# Mutations in a minibinder against lipoate-protein ligase A

The target was the BPL/LPL catalytic domain of lipoate-protein ligase A from Blochmanniella floridana.

Target sequence: DQNQTILFLWRNQNTIVIGRSQNAWKECNTRRMNRDGVKLARRHSGGGAVFHDLGNTCFTFMSTQKNYNKNVSFKIILDGLNSLNISAKISGRNDLIINTNQGDRKISGSAYRQVSDRQLHHGTLLLNVDINKLSYYLNPDSKKLKSKGITSVNSRIINLNTLHANITHDLVCNQLKTAFFNYYQTTV

Starting binder sequence: MTKEEYKDYLNNQGENESALIRKARRLLFAIMYDDVSDEELLEIMDDVMKEVKKEFGNKPSVSFKQNDIEIFMGIEKQ

In silico complex, binder last:
């Protein structure tokens, strides 16, 4: 168990997830969420707010801190995407982006949490997220309101189905499975 | 899955899932709730890791899927 790396692939639906230190009133429109039945969750890791629906594939890597290597987690994800002819790259500390003729676009964000000698690295892959709902429930900056707290940085995002029209959660998970097993030098 | 959905799961739905999936759901729920202490989260993480080892032993890599969760385990080579 000290040498284990575990990857969970899963999905949420109809949920805004904010980071450990974020203020829900600053990050999301709670009145719209309450009216429409959109759930609010606060995750144990830091980072920014995100909208989860069935077009948002969630991954969670869990290992010991000694065995954790962010580059391995991202290599597995990037190899899975490359098998679908999606060439993404790491941007900054937490993001995966693709280059488009209109500029870079975010397709994945990550957050991290260490608990004792255990490490979590979790995040999202934007396959076919409802961008209109995302914009409707997450607050942009407002001229009428000035916030004194830390605010989320708005990111330009894109869905992977604009690059791979037939992409699905199951298709991505199958490629991530292959990439995971290839890294750990096993046959499926 | 929200805290309320997890409570419903424990009461009615979780009895039809394997121990590994039930423990994975508990972990994923704990990650989503800020009021879980670090000590409790560690126990949940360890419980999942032990259950994975119990189910799959020394196999170099295994996967398991039930319902909406898919789990992969790999062993780092020495």
């Amino acid at each position: 168990d000290q040498n284990q790396t575990i990857l969970f692939l899963w999905r949420n639906q109809n949920t805004i997830v904010i980071g450990r230190s974020q203020n829900a009133w600053k990050e999301c429109n709670t009145r719209r969420m309450n009216r429409d039945g959109v759930k609010l969750a606060r995750r144990h890791s830091g980072g920014g707010a995100v909208f989860h629906d069935l077009g948002n594939t969630c991954f969670t890597f869990m290992s010991t801190q000694k065995n954790y290597n962010k580059n391995v987690s991202f290599k597995i994800i990037l190899d899975g995407l490359n098998s679908l002819n999606i060439s993404a790259k790491i941007s900054g500390r937490n993001d995966l982006i693709i280059n488009t003729n209109q500029g870079d676009r975010k397709i994945s964000g990550s957050a991290y949490r260490q608990v004792s000698d255990r490490q979590l690295h979790h995040g999202t892959l934007l396959l076919n997220v409802d961008i209109n709902k995302l914009s409707y429930y997450l607050n942009p900056d407002s001229k009428k309101l000035k916030s004194k707290g830390i605010t989320s940085v708005n990111s330009r995002i894109i869905n992977l189905n604009t690059l791979h029209a037939n992409i699905t959660h199951d298709l991505v998970c199958n490629q991530l499975k292959t990439a995971f097993f290839n890294y750990y030098q096993t046959t499926v | 899955m929200t805290k309320e959905e997890y409570k419903d799961y424990l009461n009615n739905q979780g009895e039809n899932e394997s121990a590994l999936i039930r423990k994975a759901r508990r972990l994923l729920f704990a990650i989503m709730y800020d009021d879980v202490s670090d000590e409790e989260l560690l126990e949940i993480m360890d419980d999942v890791m032990k259950e994975v080892k119990k189910e799959f032993g020394n196999k170099p890599s295994v996967s398991f899927k039930q319902n909406d969760i898919e789990i992969f385990m790999g062993i780092e080579k020495q």

All structures and effects described here were computational predictions, and none was measured in the laboratory.

## Isoleucine 31 to tyrosine

Ile31, in the binder's second helix, touched target Leu120 and formed a backbone hydrogen bond with target His44. Mutating it to tyrosine was expected to enhance affinity slightly, and this variant became the best design so far. Tyr31 kept both interactions, added packing against the target's His44, Arg113 and His122, and hydrogen-bonded to its Ser45. The larger ring probably filled this partly polar site more completely.

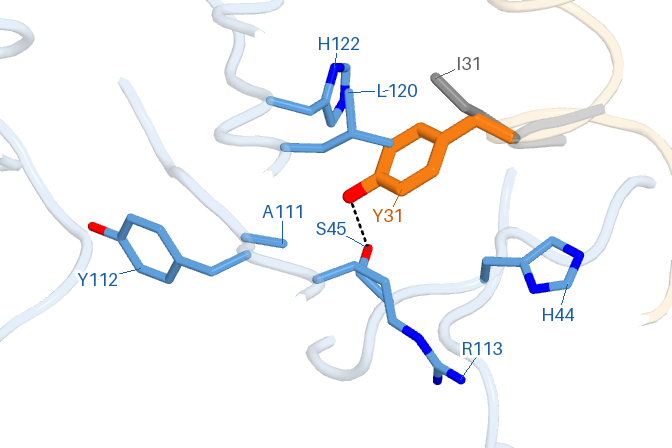
Isoleucine 31 (gray) to tyrosine (orange), with target residues including His44, Ser45, Arg113, Leu120 and His122 in blue. Throughout, dashed lines are the polar contacts of just the one model drawn; the description keeps to bonds found in a majority of the models.

## Leucine 42 to methionine

Leu42, in the binder's third helix, lay against target Val115, Ser116 and Arg118. Methionine left predicted affinity essentially unchanged and was not kept. It retained the latter two contacts, apparently an adequate hydrophobic substitute.

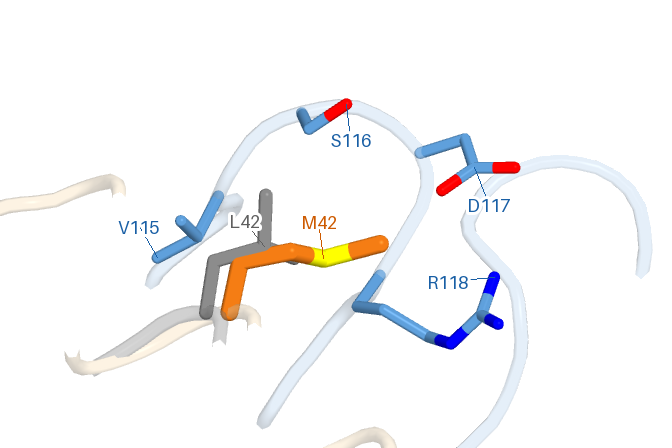
Leucine 42 to methionine, beside target Val115, Ser116 and Arg118.

## Tyrosine 31 to isoleucine, methionine 49 to isoleucine, phenylalanine 72 to isoleucine

This variant reversed the first mutation and changed two more binder residues. Met49, in the third helix, touched target Met62 and Arg118; Phe72, in the second strand, sat among target Leu7, Leu9, Lys177, Phe180 and Phe181.

Together the mutations were expected to enhance affinity, and all were carried forward. Ile49 and Ile72 kept their predecessors' partners, while Ile31 touched only target Leu120 and His122. Binder Asp35 gained a hydrogen bond to target His44, but the contacts did not clearly explain the improvement.

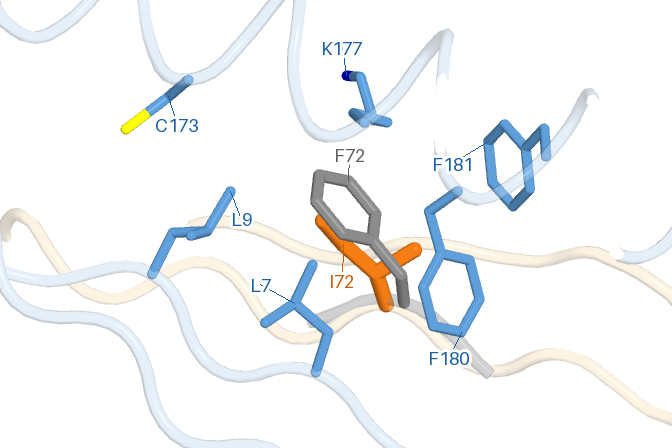
Phenylalanine 72 to isoleucine, among target Leu7, Leu9, Lys177, Phe180 and Phe181.

## Leucine 28 to tyrosine, lysine 65 to histidine, isoleucine 72 to tryptophan

In the binder, second-helix Leu28 contacted target Phe8, Trp10 and Thr60, first-strand Lys65 formed a salt bridge with target Asp170, and Ile72 occupied its largely hydrophobic pocket. A large reduction in affinity was predicted, and the variant was dropped.

Tyr28 traded target Phe8 and Thr60 for a hydrogen bond to target Asn12, His65 replaced the salt bridge with a hydrogen bond, and Trp72 lost target Leu9. Oversized rings and the missing charge pair may both have contributed.

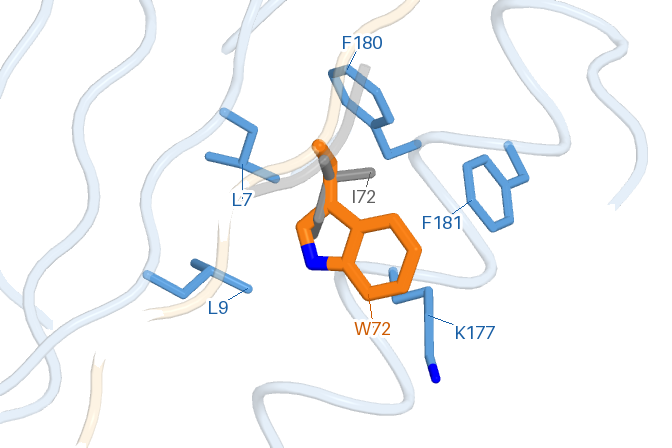
Isoleucine 72 to tryptophan, with target Leu7, Leu9, Lys177, Phe180 and Phe181.

## Serine 61 to phenylalanine

Ser61, in the binder's first strand, rested on target Phe181. Expected affinity hardly moved with phenylalanine, so serine stayed. The ring also reached target Thr186 and Thr187, but extra contact with that loop seemed to offer little.

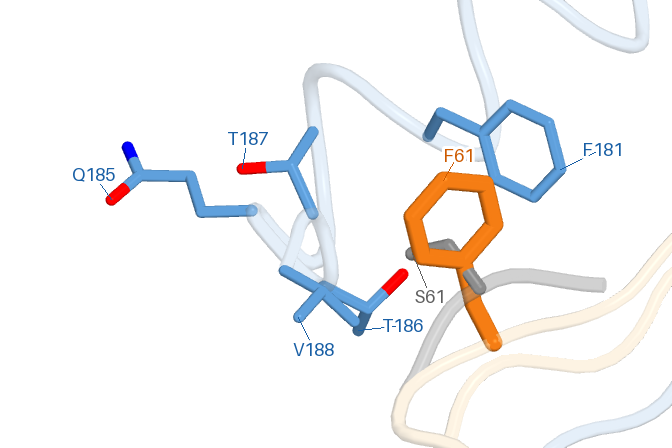
Serine 61 to phenylalanine, near target Phe181, Thr186 and Thr187.

## Methionine 32 to leucine, isoleucine 49 to phenylalanine, isoleucine 72 to phenylalanine

Met32, in the binder's second helix, touched target Trp10 and His52; Ile49 met target Met62 and Arg118, and Ile72 held its pocket. The combination was expected to reduce affinity slightly and was set aside.

Leu32 exchanged target His52 for Val17 and gained backbone hydrogen bonds, Phe49 extended to target Gln2, Ile6 and Ser63, and Phe72 lacked the contact with target Phe181. Binder Leu28 also lost target Phe8 and Thr60, so lost packing may have outweighed the gains.

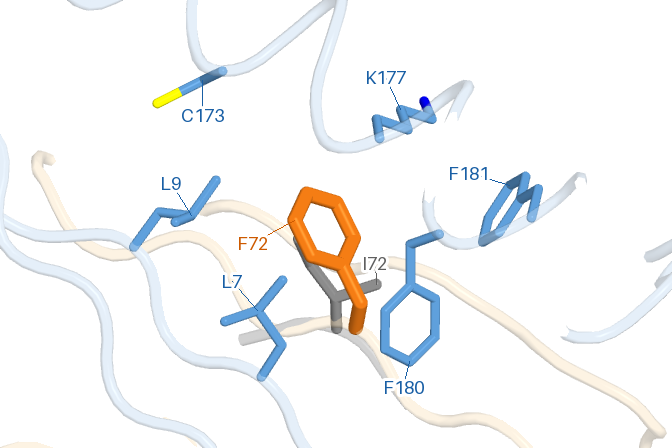
Isoleucine 72 to phenylalanine, among target Leu7, Leu9, Phe180 and Phe181.

## Proline 60 to alanine, serine 61 to valine, isoleucine 72 to phenylalanine

Pro60, in a binder loop, had no stable target partner, whereas binder Ser61 and Ile72 both touched target Phe181. Predicted affinity fell, leaving the best design so far in place. Ala60 remained unengaged, Val61 added target Tyr184 and Gln185, and Phe72 again missed target Phe181. Removing proline may have loosened the loop, although its effect was not isolated.

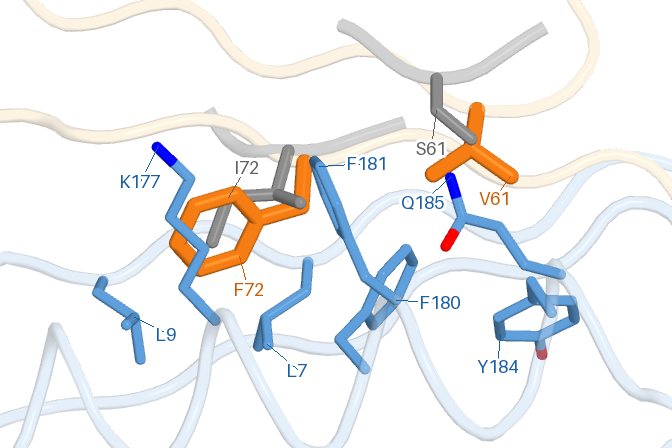
Isoleucine 72 to phenylalanine and serine 61 to valine, with target Leu7, Phe181, Tyr184 and Gln185.

## Glutamate 76 to aspartate

Glu76, in the binder's terminal loop, lay against target Tyr184. Shortening it made no appreciable difference to expected affinity, and glutamate was retained. Asp76 added hydrogen bonds to target Gln65 and the backbone of target Asn3, which perhaps only replaced bonds to water.

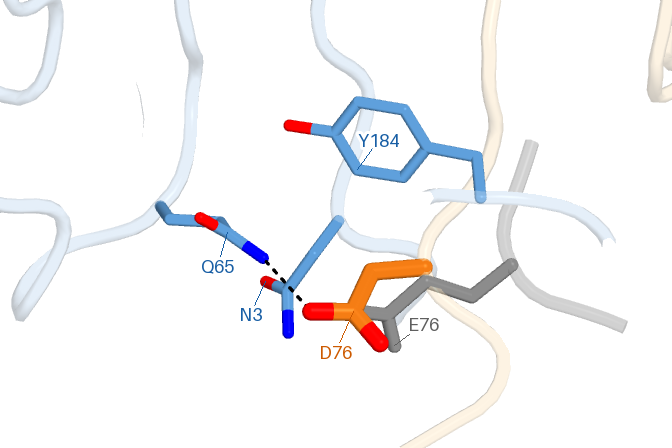
Glutamate 76 to aspartate, beside target Asn3, Gln65 and Tyr184.

## Leucine 42 to glutamine

Binder Leu42 now contacted target Val115 and Ser116. Glutamine was predicted to bind about equally well and was not adopted. It touched only Val115, suggesting that leucine's hydrophobic packing here contributed little.

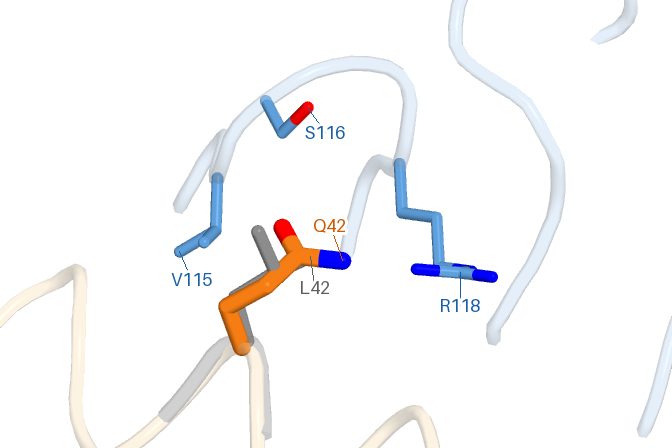
Leucine 42 to glutamine, near target Val115, Ser116 and Arg118.

## Aspartate 34 to methionine, leucine 42 to phenylalanine, aspartate 46 to tyrosine

Binder loop residue Asp34 only grazed target Arg42, Arg43 and His44. In the third helix, Leu42 met target Val115 and Ser116, and Asp46 formed a salt bridge with target Arg118. These mutations were expected to reduce affinity and were discarded.

Met34 reached target Arg20 and Arg42, Phe42 shifted to target Met62, Arg118 and Gln119, and Tyr46 gave up the salt bridge to touch target Thr64. Removing two acids from beside arginines plausibly weakened electrostatic attraction.

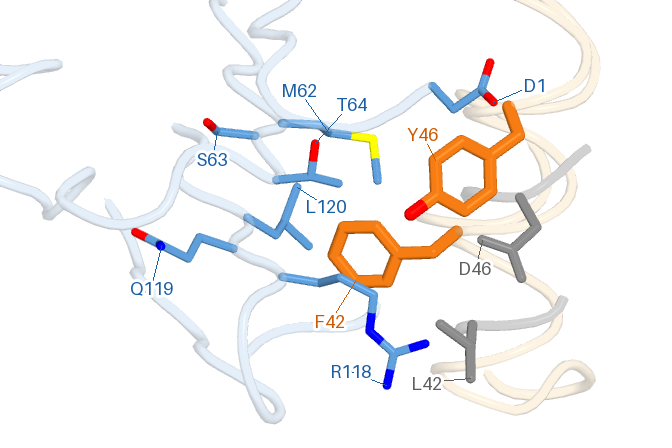
Leucine 42 to phenylalanine and aspartate 46 to tyrosine, with target Met62, Thr64, Arg118 and Gln119.

## Leucine 27 to proline, glutamate 70 to valine, isoleucine 71 to glutamine

Leu27, in the binder's second helix, covered target Phe8 and Met62. On the second strand, Ile71 also touched Phe8, while Glu70 paired with the backbone of target Leu9 and formed a salt bridge with target Lys177.

Expected affinity dropped sharply, and the variant was rejected. The binder could not be placed reliably, so its new contacts were unknown. Proline may have disrupted the helix, while the other mutations removed a charge and a hydrophobic side chain.

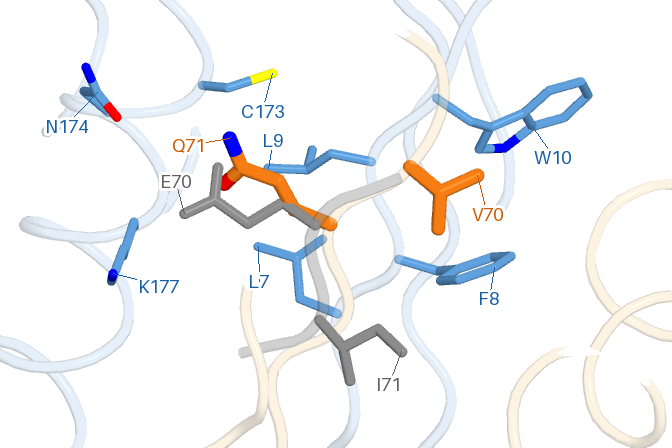
Isoleucine 71 to glutamine and glutamate 70 to valine, with target Phe8, Leu9 and Lys177.

## Phenylalanine 29 to tyrosine, methionine 32 to glutamate, serine 61 to alanine

In the binder's second helix, Phe29 brushed target Trp10 and Asn12, and Met32 contacted target Trp10 and His52. Binder Ser61 still rested on target Phe181. A slight enhancement of affinity was predicted, making this the best design so far.

Tyr29 and Glu32 both lay against target Trp10 and hydrogen-bonded to target Asn12 and His122, respectively; Ala61 added target Thr186. Combining packing with polar bonds probably helped, but no single mutation could be credited.

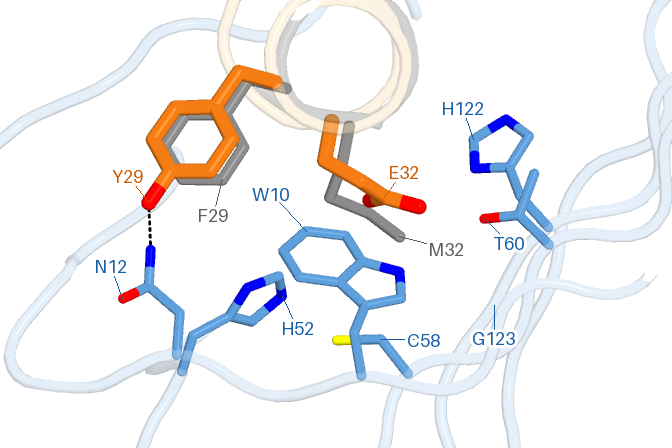
Methionine 32 to glutamate and phenylalanine 29 to tyrosine, beside target Trp10, Asn12, His52 and His122.

## Isoleucine 49 to phenylalanine, isoleucine 72 to phenylalanine

Binder Ile49 still touched target Met62 and Arg118, and Ile72 remained in its pocket. This pair was expected to enhance affinity slightly and was carried forward.

Phe49 spread across target Gln4, Ile6, Met62 and Thr64, while Phe72 kept every pocket contact, this time including target Phe181. The same pair had fared slightly worse alongside binder Leu32, so any benefit from the larger rings seemed to depend on the surrounding sequence.

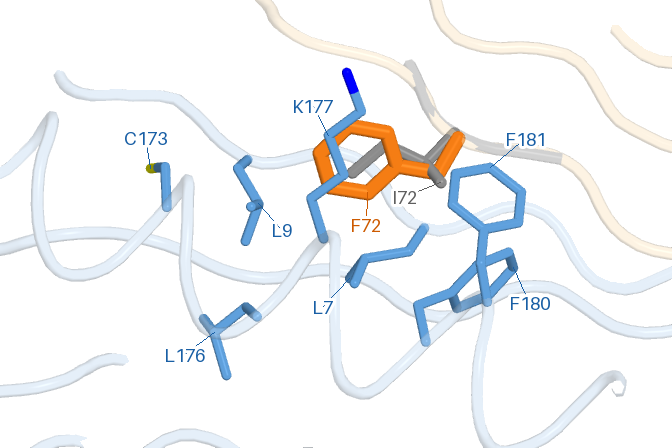
Isoleucine 72 to phenylalanine, with target Leu7, Leu9, Lys177, Phe180 and Phe181.

## Methionine 1 to aspartate, glutamate 32 to histidine, aspartate 35 to glutamate

Binder Met1 scarcely reached target Thr15 and Lys39, and Glu32 hydrogen-bonded to target His122. Binder loop residue Asp35 formed a salt bridge with target Arg20 and a hydrogen bond with target His44. The variant was expected to reduce affinity and was not retained.

Asp1 bonded to the backbone of target Leu40, His32 redirected its hydrogen bond to target Thr60, and Glu35 left both partners for target Arg42. The new polar pairings were presumably poorer substitutes.

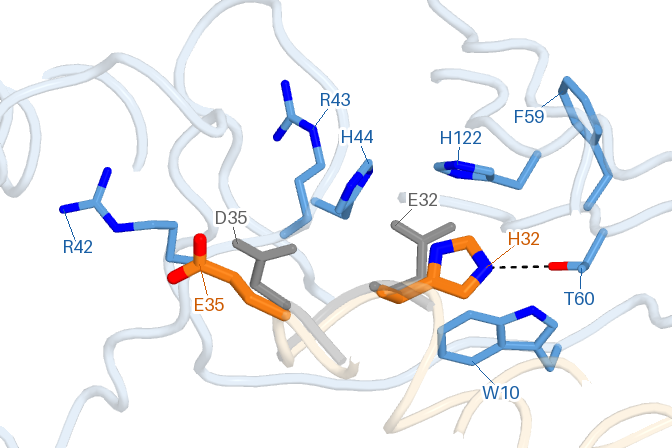
Glutamate 32 to histidine and aspartate 35 to glutamate, near target Trp10, Arg42, Thr60 and His122.

## Leucine 27 to glutamine, phenylalanine 49 to tyrosine, phenylalanine 72 to tryptophan

All three binder residues covered hydrophobic target surface: Leu27 at Phe8 and Met62, Phe49 around Ile6 and Met62, and Phe72 in its pocket. Predicted affinity was greatly reduced, and the mutations were abandoned.

The binder shifted position, with Gln27 losing target Phe8 and Trp72 losing its packing against target Leu7, Leu9 and Phe181. Hydrogen bonds from Tyr49 to the target backbone at Gln4 and Met62 apparently could not compensate.

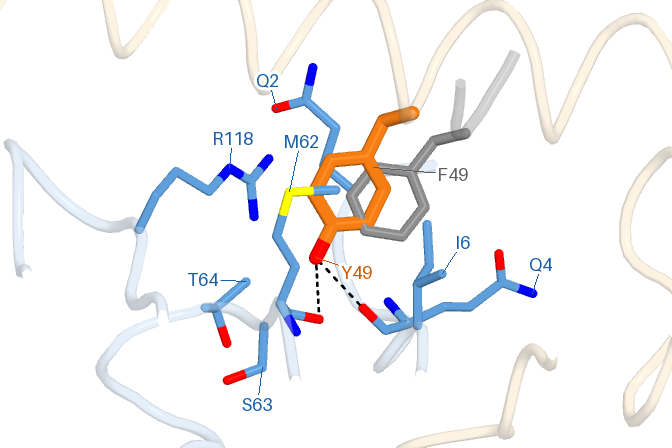
Phenylalanine 49 to tyrosine, among target Gln2, Gln4, Ile6, Met62 and Arg118.

## Methionine 73 to arginine

Met73, in the binder's second strand, contacted target Gln4 and Ile6. Arginine was expected to leave affinity much the same, so methionine remained. Arg73 kept both contacts and hydrogen-bonded to Gln4, its long aliphatic stem probably standing in for methionine.

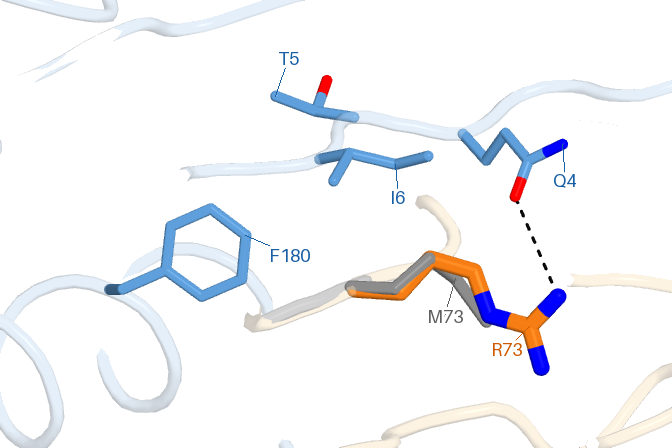
Methionine 73 to arginine, beside target Gln4, Thr5, Ile6 and Phe180.

## Final design and target preferences

The best design overall differed from the start by phenylalanine 29 to tyrosine, methionine 32 to glutamate, methionine 49 to phenylalanine and serine 61 to alanine. Its interface was confidently modelled, and its expected affinity was far above that of the starting binder.

Final binder sequence: MTKEEYKDYLNNQGENESALIRKARRLLYAIEYDDVSDEELLEIMDDVFKEVKKEFGNKPAVSFKQNDIEIFMGIEKQ

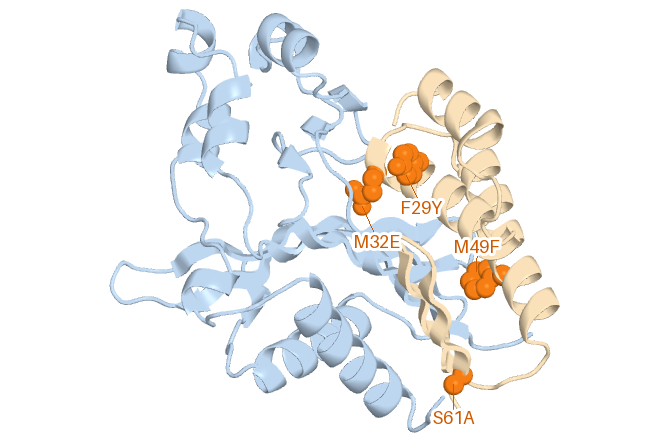
The final complex, with the target in pale blue, the binder in pale orange and side chains that differ from the start as orange spheres.

The predictions favored a binder whose second strand paired with the target backbone at Thr5, Leu7 and Leu9, with hydrophobic binder residues 27, 28 and 71 around target Phe8. Binder positions 49 and 72 accommodated isoleucine or phenylalanine, with the phenylalanine pair slightly ahead in the final setting. Around this core, the favored design placed Tyr29 and Glu32 where they could both pack and hydrogen-bond. Its Asp35, Asp38 and Asp46 faced target Arg20, Arg113 and Arg118, and its Lys65 faced target Asp170.

Single mutations at binder positions 42, 61, 73 and 76 made little predicted difference, even when they added contacts. The predictions disfavored variants with tryptophan at binder position 72, proline or glutamine at 27, tyrosine at 28, or disrupted salt bridges, although each of these was seen only alongside other mutations.